Reshaping an antibody against a methyl-accepting chemotaxis protein

Our target is a methyl-accepting chemotaxis protein from Lactobacillaceae.

Target sequence: MKKNLMMVYGQTLSRTIADTEDVQKDLEPYYTKLKTAMDADKLSDLSDADFADIQSEFQDGTDRYLSYNDKLKKLQAPARFMGKHQTLKHAYDTYANACQTMTDSLNVKEHTVDTKKFAQAEADQNEAMDRIIRLIQTIMSTNA

Starting antibody Fv: VH: QVQLQQSDAELVKPGASVKISCKASGYFNHILLIHWVKQKPEQGLEWIGYIILHSGSTKYNEKFKGKATLTADKSSSTAYMQLNSLTSEDSAVYFCKMILSRYWGQGTTLTVSS VL: DIVMTQSQKFMSTSLGNRVSVTCKASQNVLFYVAWFQQKPGQSPKTLIYSVNLRKSGVPDRFTGSGSGTDFTLTINNVQSEDLAEYFCQQYYIAPQTFGGGTKLEIK

Predicted complex (target, then binder):
């Protein structure tokens, strides 16, 4: 009984992190293309299609993160992890919303990026993900 | 598409140090948790530890404290493992891998030979 | 340290058969078990994590089962490309530890 709830909880967390890694992998080429152009001050060298593709993939990735956020909100945690699970839900919500903010920093029409908004969103993502990973390691290595 | 790209094979003398790299292409400002694993030539896999690229936070297998030092450069999405005071017992293939063991680097062969 | 024991170092089978690779933990690891495939000269590839969750892209003929201390990787309808060594791993309690491996040969 307790083992079954702990198993479902642990497996759902493991799948959520694996799925998050898959989104990071899928966004890699689009982020690299954008960031290289941003750092070289060459955003204007990206074609209309390139910029539109980057924004579209960022939005698709964000939507995937938001769906995982909803899954975590609905997930019932075992009693011993209820507090940590609340903190985890909050951290993941912050992460997913920061990913939306980063996506929103792109102006496809003008081929521009609000660089302050982008940088803040990136910092927020990193800070939130650090908390997520630490919580997952604590939950996954805690004796049931 | 996404690959953990490790540095080339190393041939080194006993007593030397070596620094092995593991580059995660792409989305390098998101947190990556990179594990390091040692594989002896015949078999046997040993977990060395992990590093969280963004924060530089680490955890080590006690057996490898003092032998291995894990560092990261988040601007290049690269994790590093430095191995010190090398002996023949350090000759192995070293792998990096992502959290939950989903993606593995291609391996870096270290040969310590006098 | 938790010892992961794969009692069979070598197994032989024929195409289309079903084979089961076993792994025993020296203490309860709940469901924190992964399975890897490694072909000669290659890095390991993850097949299964959390006992029975397949990595995306892994064929459904690979299944994982077990709990606590006893775990099994089952390969149904064995294919020629399944010639490899298979490792289990626990990641419940640090240090993470691996089984010694089981080499599968295809006749």
């Amino acid at each position: 009984m307790k083992k079954n709830l702990m198993m479902v909880y642990g497996q759902t967390l493991s799948r959520t992190i694996a799925d998050t890694e898959d989104v990071q992998k899928d966004l890699e080429p689009y982020y690299t293309k954008l960031k290289t152009a941003m750092d070289a001050d060459k955003l204007s060298d990206l074609s209309d299609a390139d910029f539109a593709d980057i924004q579209s993939e960022f939005q698709d990735g964000t939507d995937r993160y938001l769906s995982y956020n909803d899954k975590l909100k609905k997930l019932q945690a075992p009693a011993r992890f209820m507090g940590k699970h609340q903190t985890l839900k909050h951290a993941y919500d912050t992460y997913a919303n920061a990913c939306q903010t980063m996506t929103d920093s792109l102006n496809v029409k003008e081929h521009t990026v609000d660089t302050k908004k982008f940088a803040q969103a990136e910092a927020d993502q990193n800070e939130a993900m650090d908390r997520i990973i630490r919580l997952i390691q604590t939950i996954m290595s805690t004796n049931a | 598409q996404v690959q953990l790209q490790q540095s080339d094979a190393e041939l080194v003398k006993p007593g030397a140090s070596v620094k092995i790299s593991c580059k995660a292409s792409g989305y390098f400002n998101h947190i990556l948790l990179i594990h390091w694993v040692k594989q002896k030539p015949e078999q046997g896999l040993e977990w060395i530890g992990y590093i969280i690229l963004h924060s530089g936070s680490t955890k080590y297998n006690e057996k490898f404290k003092g032998k291995a030092t894990l560092t990261a450069d988040k601007s290049s999405s690269t994790a590093y493992m430095q191995l010190n005071s090398l002996t023949s017992e350090d000759s192995a293939v070293y792998f990096c891998k992502m959290i939950l063991s989903r993606y593995w680097g291609q391996g870096t062969t270290l040969t310590v030979s006098s | 340290d938790i010892v992961m024991t794969q009692s069979q170092k070598f197994m032989s089978t024929s195409l289309g058969n079903r084979v089961s690779v076993t792994c025993k933990a020296s203490q309860n690891v709940l469901f924190y078990v992964a399975w890897f495939q490694q072909k000669p000269g290659q890095s390991p590839k993850t097949l299964i994590y959390s006992v029975n969750l397949r990595k995306s892209g892994v064929p459904d003929r690979f299944t994982g089962s077990g709990s606590g201390t006893d775990f099994t990787l089952t390969i149904n309808n064995v294919q020629s490309e399944d010639l490899a060594e298979y490792f289990c791993q626990q990641y419940y309690i640090a240090p993470q530890t691996f089984g010694g491996g089981t080499k599968l040969e295809i006749k």

All structures and binding effects here are computed rather than measured.

We begin with HC p.Tyr27Leu and LC p.Leu30Tyr/p.Asn52Ser. HC and LC mark the heavy and light chains, each numbered sequentially; unmarked residues are the target's. HC Tyr27 grazes Gln24, Glu28 and Tyr31, LC Leu30 has no lasting contact, and LC Asn52 hydrogen-bonds to Gln11. Modeling suggests a large gain in affinity, so this mutant becomes our baseline. HC Leu27 rests against Gln24 and Lys25, LC Tyr30 reaches Met6, and LC Ser52 keeps the bond. Added packing in both chains may help, though we cannot divide the credit.

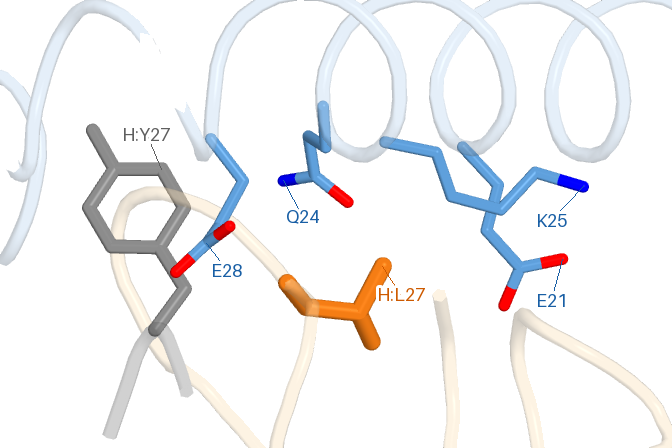
HC p.Tyr27Leu near Glu21, Gln24, Lys25 and Glu28, with the old binder laid onto the new pose (old side chain gray, new orange, target blue). Here and below, any dashes link polar atoms that lie close in one sampled model; some don't hold up in repeat predictions, and the text doesn't count them.

Next comes HC p.Ile31Gln/p.Ile52Lys. HC Ile31, in CDR-H1, lies against Asn126, Met129, Asp130 and Ile133, while HC Ile52 just brushes Arg134. The swaps yield a looser predicted binder, and we drop them. HC Gln31 hydrogen-bonds to Asp130 but packs only against Ile133, and HC Lys52 finds no partner. Lost packing, or a positive charge near Arg134, could be responsible.

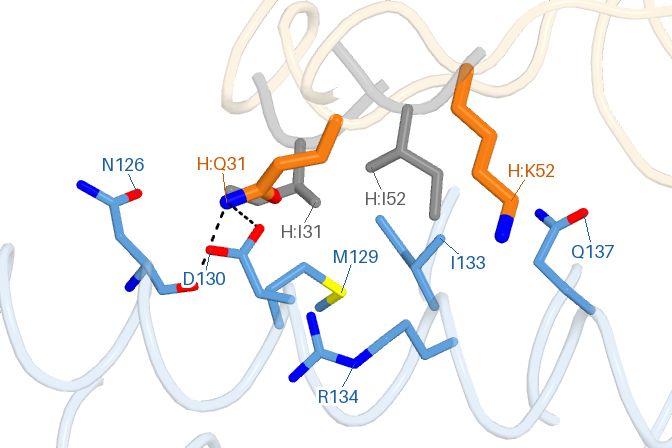
HC p.Ile31Gln/p.Ile52Lys beside Asn126, Met129, Asp130, Ile133, Arg134 and Gln137.

Now take HC p.Ile31Leu, replacing that same isoleucine on the patch around Met129. It is predicted to be neutral for binding, so the baseline stands. The leucine keeps only Met129, which suggests that the full set of isoleucine contacts is dispensable.

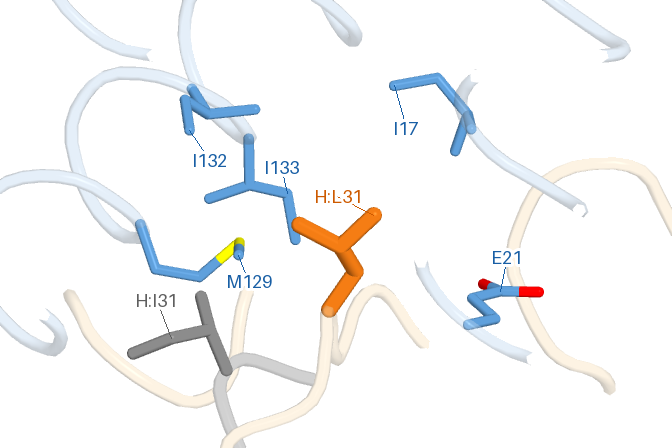
HC p.Ile31Leu near Ile17, Glu21, Met129, Ile132 and Ile133, with the old binder laid onto the new pose.

In CDR-L3, LC p.Tyr92Leu replaces a residue that leans on Thr142 and bonds to it backbone to backbone. The computed effect is a reduction in binding, and we keep the tyrosine. Leucine preserves the backbone bond but loses the packing, so the tyrosine side chain probably helps hold the target's terminal loop.

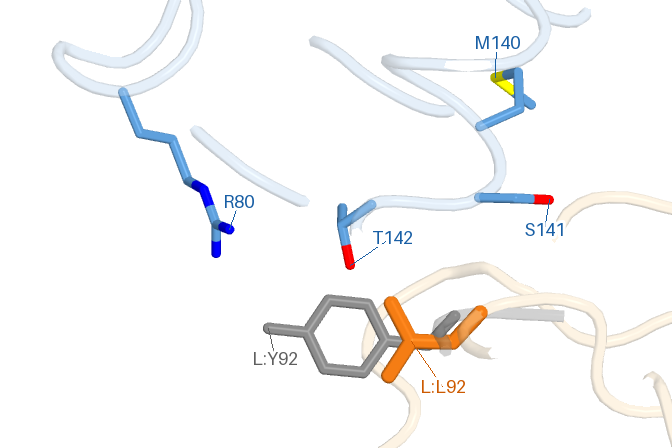
LC p.Tyr92Leu with Arg80, Met140, Ser141 and Thr142.

Consider HC p.Ser55Lys/p.Leu100His with LC p.Arg54Asp. HC Leu100, in CDR-H3, contacts Ile17, Glu21 and Ile133, and its backbone bonds to Glu21. HC Ser55 has no stable partner, and LC Arg54 skims Arg15. Computationally, this mutant binds far less favorably than the baseline and is discarded. Its placement is too uncertain to read contacts from. A polar histidine may suit those isoleucines poorly, but two charge changes come with it.

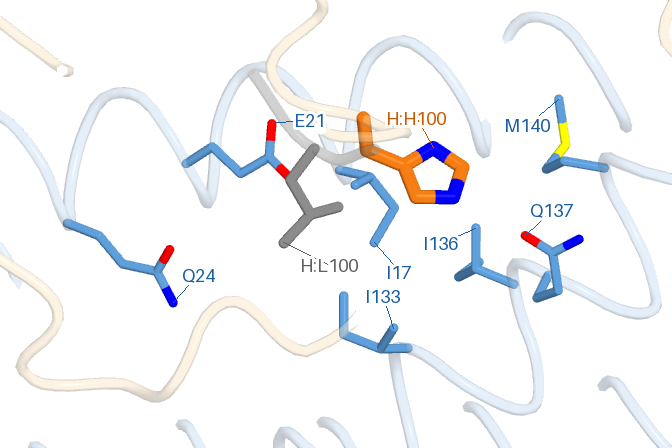
HC p.Leu100His among Ile17, Glu21, Gln24, Ile133, Ile136, Gln137 and Met140.

HC p.Leu32Tyr changes a CDR-H1 residue with no regular hold on the target. Here is what the swap does: it raises predicted affinity, giving us a new baseline. The tyrosine makes no lasting contact either. However, HC Phe28 gains a backbone bond to Gln24 and packing against Met102, and HC His30 bonds to Gln24. The benefit is plausibly indirect, through the shape of the loop.

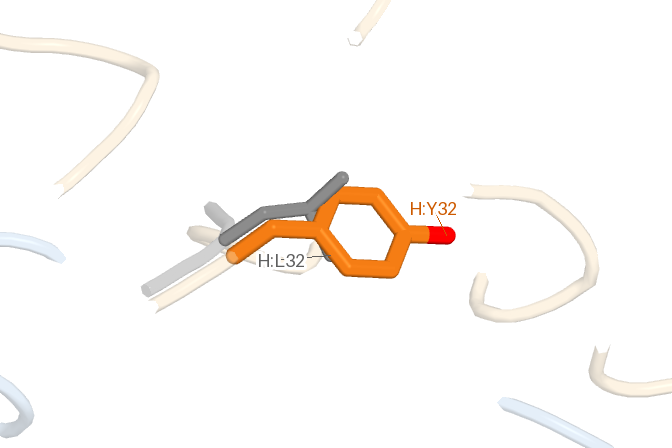
HC p.Leu32Tyr, with no target residue close enough to draw.

That brings us to HC p.Phe28Ser. The phenylalanine nestles among Gln24, Leu27, Glu28, Tyr31 and Met102, with backbone bonds to Gln24 and Glu28. Modeling suggests that the binder loses affinity, so the ring stays. Serine retains none of these contacts, even those of the backbone. The ring seems both to fill a largely hydrophobic site and to anchor the loop.

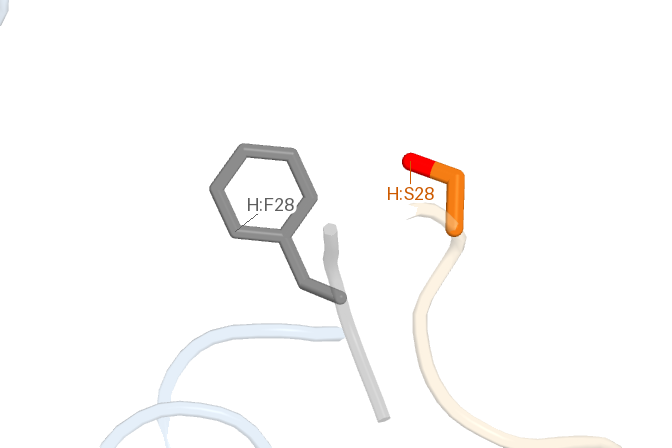
HC p.Phe28Ser, with the old binder laid onto the new pose and no target residue near enough to draw.

Over in CDR-L1, LC p.Phe31Asp removes a ring lying against Met6, Met7, Gly10 and Met140. It yields a predicted binder about equivalent to the baseline, which we retain. The aspartate contacts Met7, Gly10 and Gln11. Some light-chain contacts disappear while CDR-H3 picks up others, perhaps in compensation.

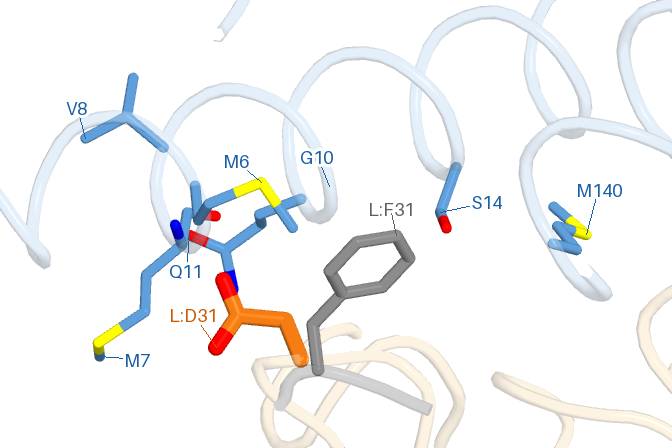
LC p.Phe31Asp with Met6, Met7, Val8, Gly10, Gln11, Ser14 and Met140.

We turn to HC p.Leu27Tyr with LC p.Tyr92Phe. HC Leu27 sits against Gln24 and Lys25, and LC Tyr92 holds Thr142. The pair is predicted to be detrimental to binding and is set aside. The restored HC Tyr27 makes only glancing contacts, and neighboring HC Phe28 loses part of its grip. LC Phe92 trades Thr142 for Asn143. Either swap could explain the loss.

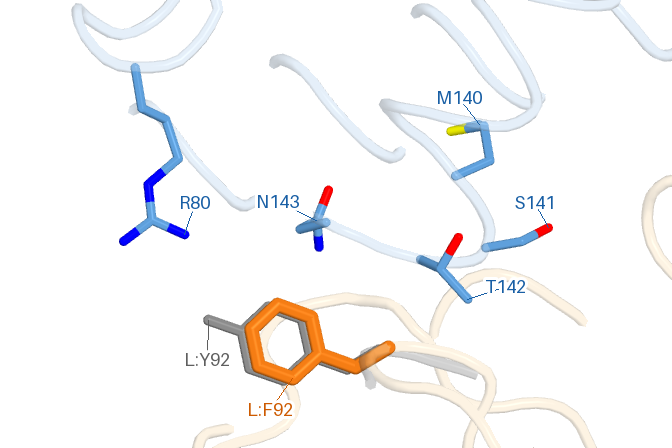
LC p.Tyr92Phe with Arg80, Met140, Ser141, Thr142 and Asn143.

Another mutant combines HC p.Asn29Tyr/p.Leu100Phe and LC p.Ser52Glu. HC Asn29 touches Gln125 and bonds through its backbone to Gln24. HC Leu100 here contacts Ser14 and Met140, and LC Ser52 bonds to Gln11. The modeled effect on binding is a large reduction, so the baseline holds.

The new contacts look attractive: HC Tyr29 bonds to Gln125, HC Phe100 meets Ile17, Ile136 and Met140, and LC Glu52 adds a salt bridge to Lys3. But HC Phe28 loses backbone bonds to Gln24 and Glu28, suggesting that the added bulk unseats CDR-H1.

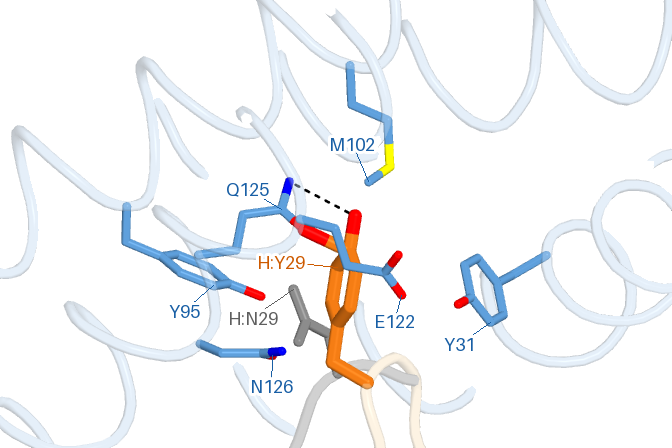
HC p.Asn29Tyr with Tyr31, Tyr95, Met102, Glu122, Gln125 and Asn126.

With LC p.Tyr49Leu/p.Ser50Ile, we replace a framework tyrosine resting on Ser14 and a CDR-L2 serine that hydrogen-bonds to Gln11 and Ser14. Computationally, the mutant binds much less favorably, and we leave it behind. LC Leu49 falls out of contact, while LC Ile50 packs against Gly10, Gln11 and Met140 without either bond. HC Phe28 loses backbone bonds too. Hydrophobic bulk seems a poor substitute on this polar stretch.

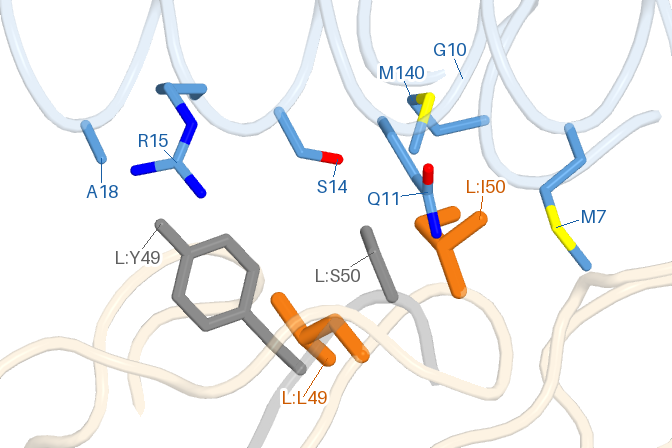
LC p.Tyr49Leu/p.Ser50Ile facing Met7, Gly10, Gln11, Ser14, Arg15, Ala18 and Met140.

Next door, LC p.Val51Gln replaces a valine in contact with Met7. This swap lowers predicted affinity sharply and is not kept. Glutamine hardly reaches Met7, and distant HC Phe28 and HC Asn29 lose backbone bonds. A longer, polar side chain may disturb CDR-L2 enough to shift the whole antibody.

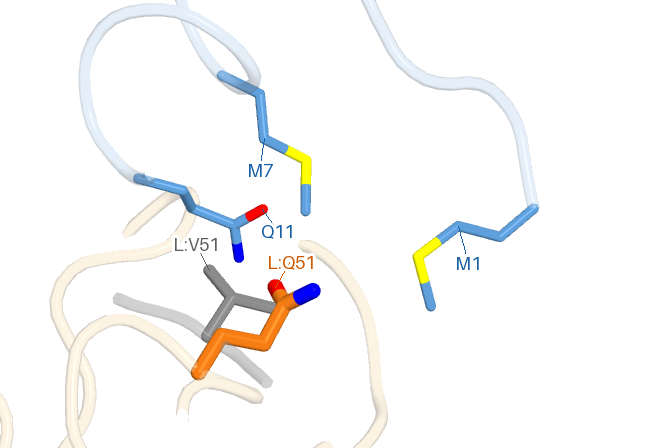
LC p.Val51Gln near Met1, Met7 and Gln11.

Now pair HC p.His30Gly with LC p.Ala94Leu. HC His30 touches Glu21 and hydrogen-bonds to Gln24, while LC Ala94 has no persistent contact. Modeling suggests a gain in affinity, and this becomes the baseline. HC Gly30 only grazes Gln24, but HC Asn29 now bonds to Tyr95. LC Leu94 packs against Ser141 and forms a backbone bond with Thr142, although LC Tyr92 loses its packing there. A freer CDR-H1, a better hold on the terminal loop, or both may contribute.

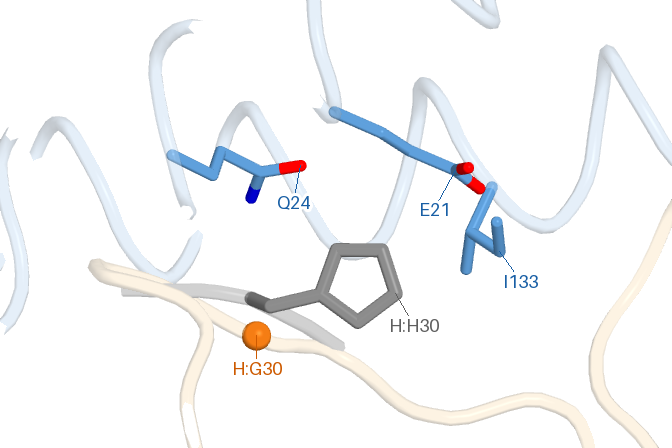
HC p.His30Gly with Glu21, Gln24 and Ile133.

Then there is HC p.Phe28Tyr/p.Ile31Arg/p.His35Gln. HC Phe28 occupies its site beside Leu27 and Tyr31, HC Ile31 contacts Met129, Asp130 and Ile133, and HC His35 brushes Gln137. The mutant yields about the same predicted binding, so the baseline is unchanged. HC Tyr28 keeps most of the ring's contacts, exchanging Met102 for a bond to Gln125. HC Arg31 retains the packing, bonds to Asn126 and forms a salt bridge with Asp130, while HC Gln35 loses touch. The new polar bonds may merely repay the cost of shedding water.

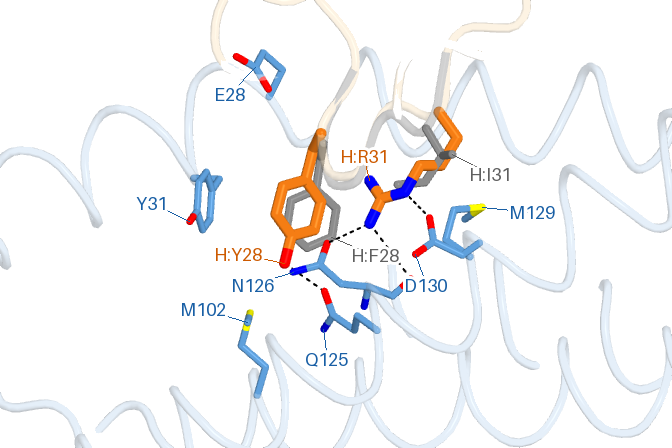
HC p.Phe28Tyr/p.Ile31Arg with Glu28, Tyr31, Met102, Gln125, Asn126, Met129 and Asp130.

Our best design therefore carries HC p.Tyr27Leu/p.His30Gly/p.Leu32Tyr and LC p.Leu30Tyr/p.Asn52Ser/p.Ala94Leu. It has a confidently modeled interface and is predicted to bind far better than the starting antibody.

Final sequence: VH: QVQLQQSDAELVKPGASVKISCKASGLFNGIYLIHWVKQKPEQGLEWIGYIILHSGSTKYNEKFKGKATLTADKSSSTAYMQLNSLTSEDSAVYFCKMILSRYWGQGTTLTVSS VL: DIVMTQSQKFMSTSLGNRVSVTCKASQNVYFYVAWFQQKPGQSPKTLIYSVSLRKSGVPDRFTGSGSGTDFTLTINNVQSEDLAEYFCQQYYILPQTFGGGTKLEIK

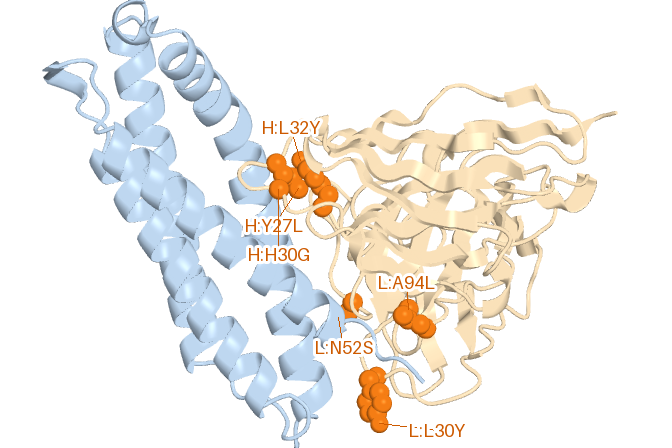
The final complex, with the target pale blue, the binder pale orange and side chains that differ from the start as orange spheres.

So what does this target want? The predictions favor an aromatic anchor at HC 28, with its backbone bonded to Gln24 and Glu28, and tyrosine at HC 32, apparently supporting the loop. Leucine at HC 27 and glycine at HC 30 accompany gains, though neither is tested alone. In CDR-H3, the best design keeps HC Leu100 against Ile17 and HC Arg102, never varied, paired with Glu21 and Asp22.

On the light chain, the predictions favor a compact hydrophobe at LC 51 against Met7, with LC Tyr49 and small hydrogen-bonding residues at LC 50 and LC 52 along Gln11 and Ser14. LC Tyr30 covers Met6, while LC Tyr92 and LC Leu94 hold the terminal loop. Position 31 of either chain tolerates some change.

The models argue against shrinking the anchor, putting long polar or bulky side chains into the middle of CDR-L2, or accepting new contacts at the price of the CDR-H1 backbone bonds.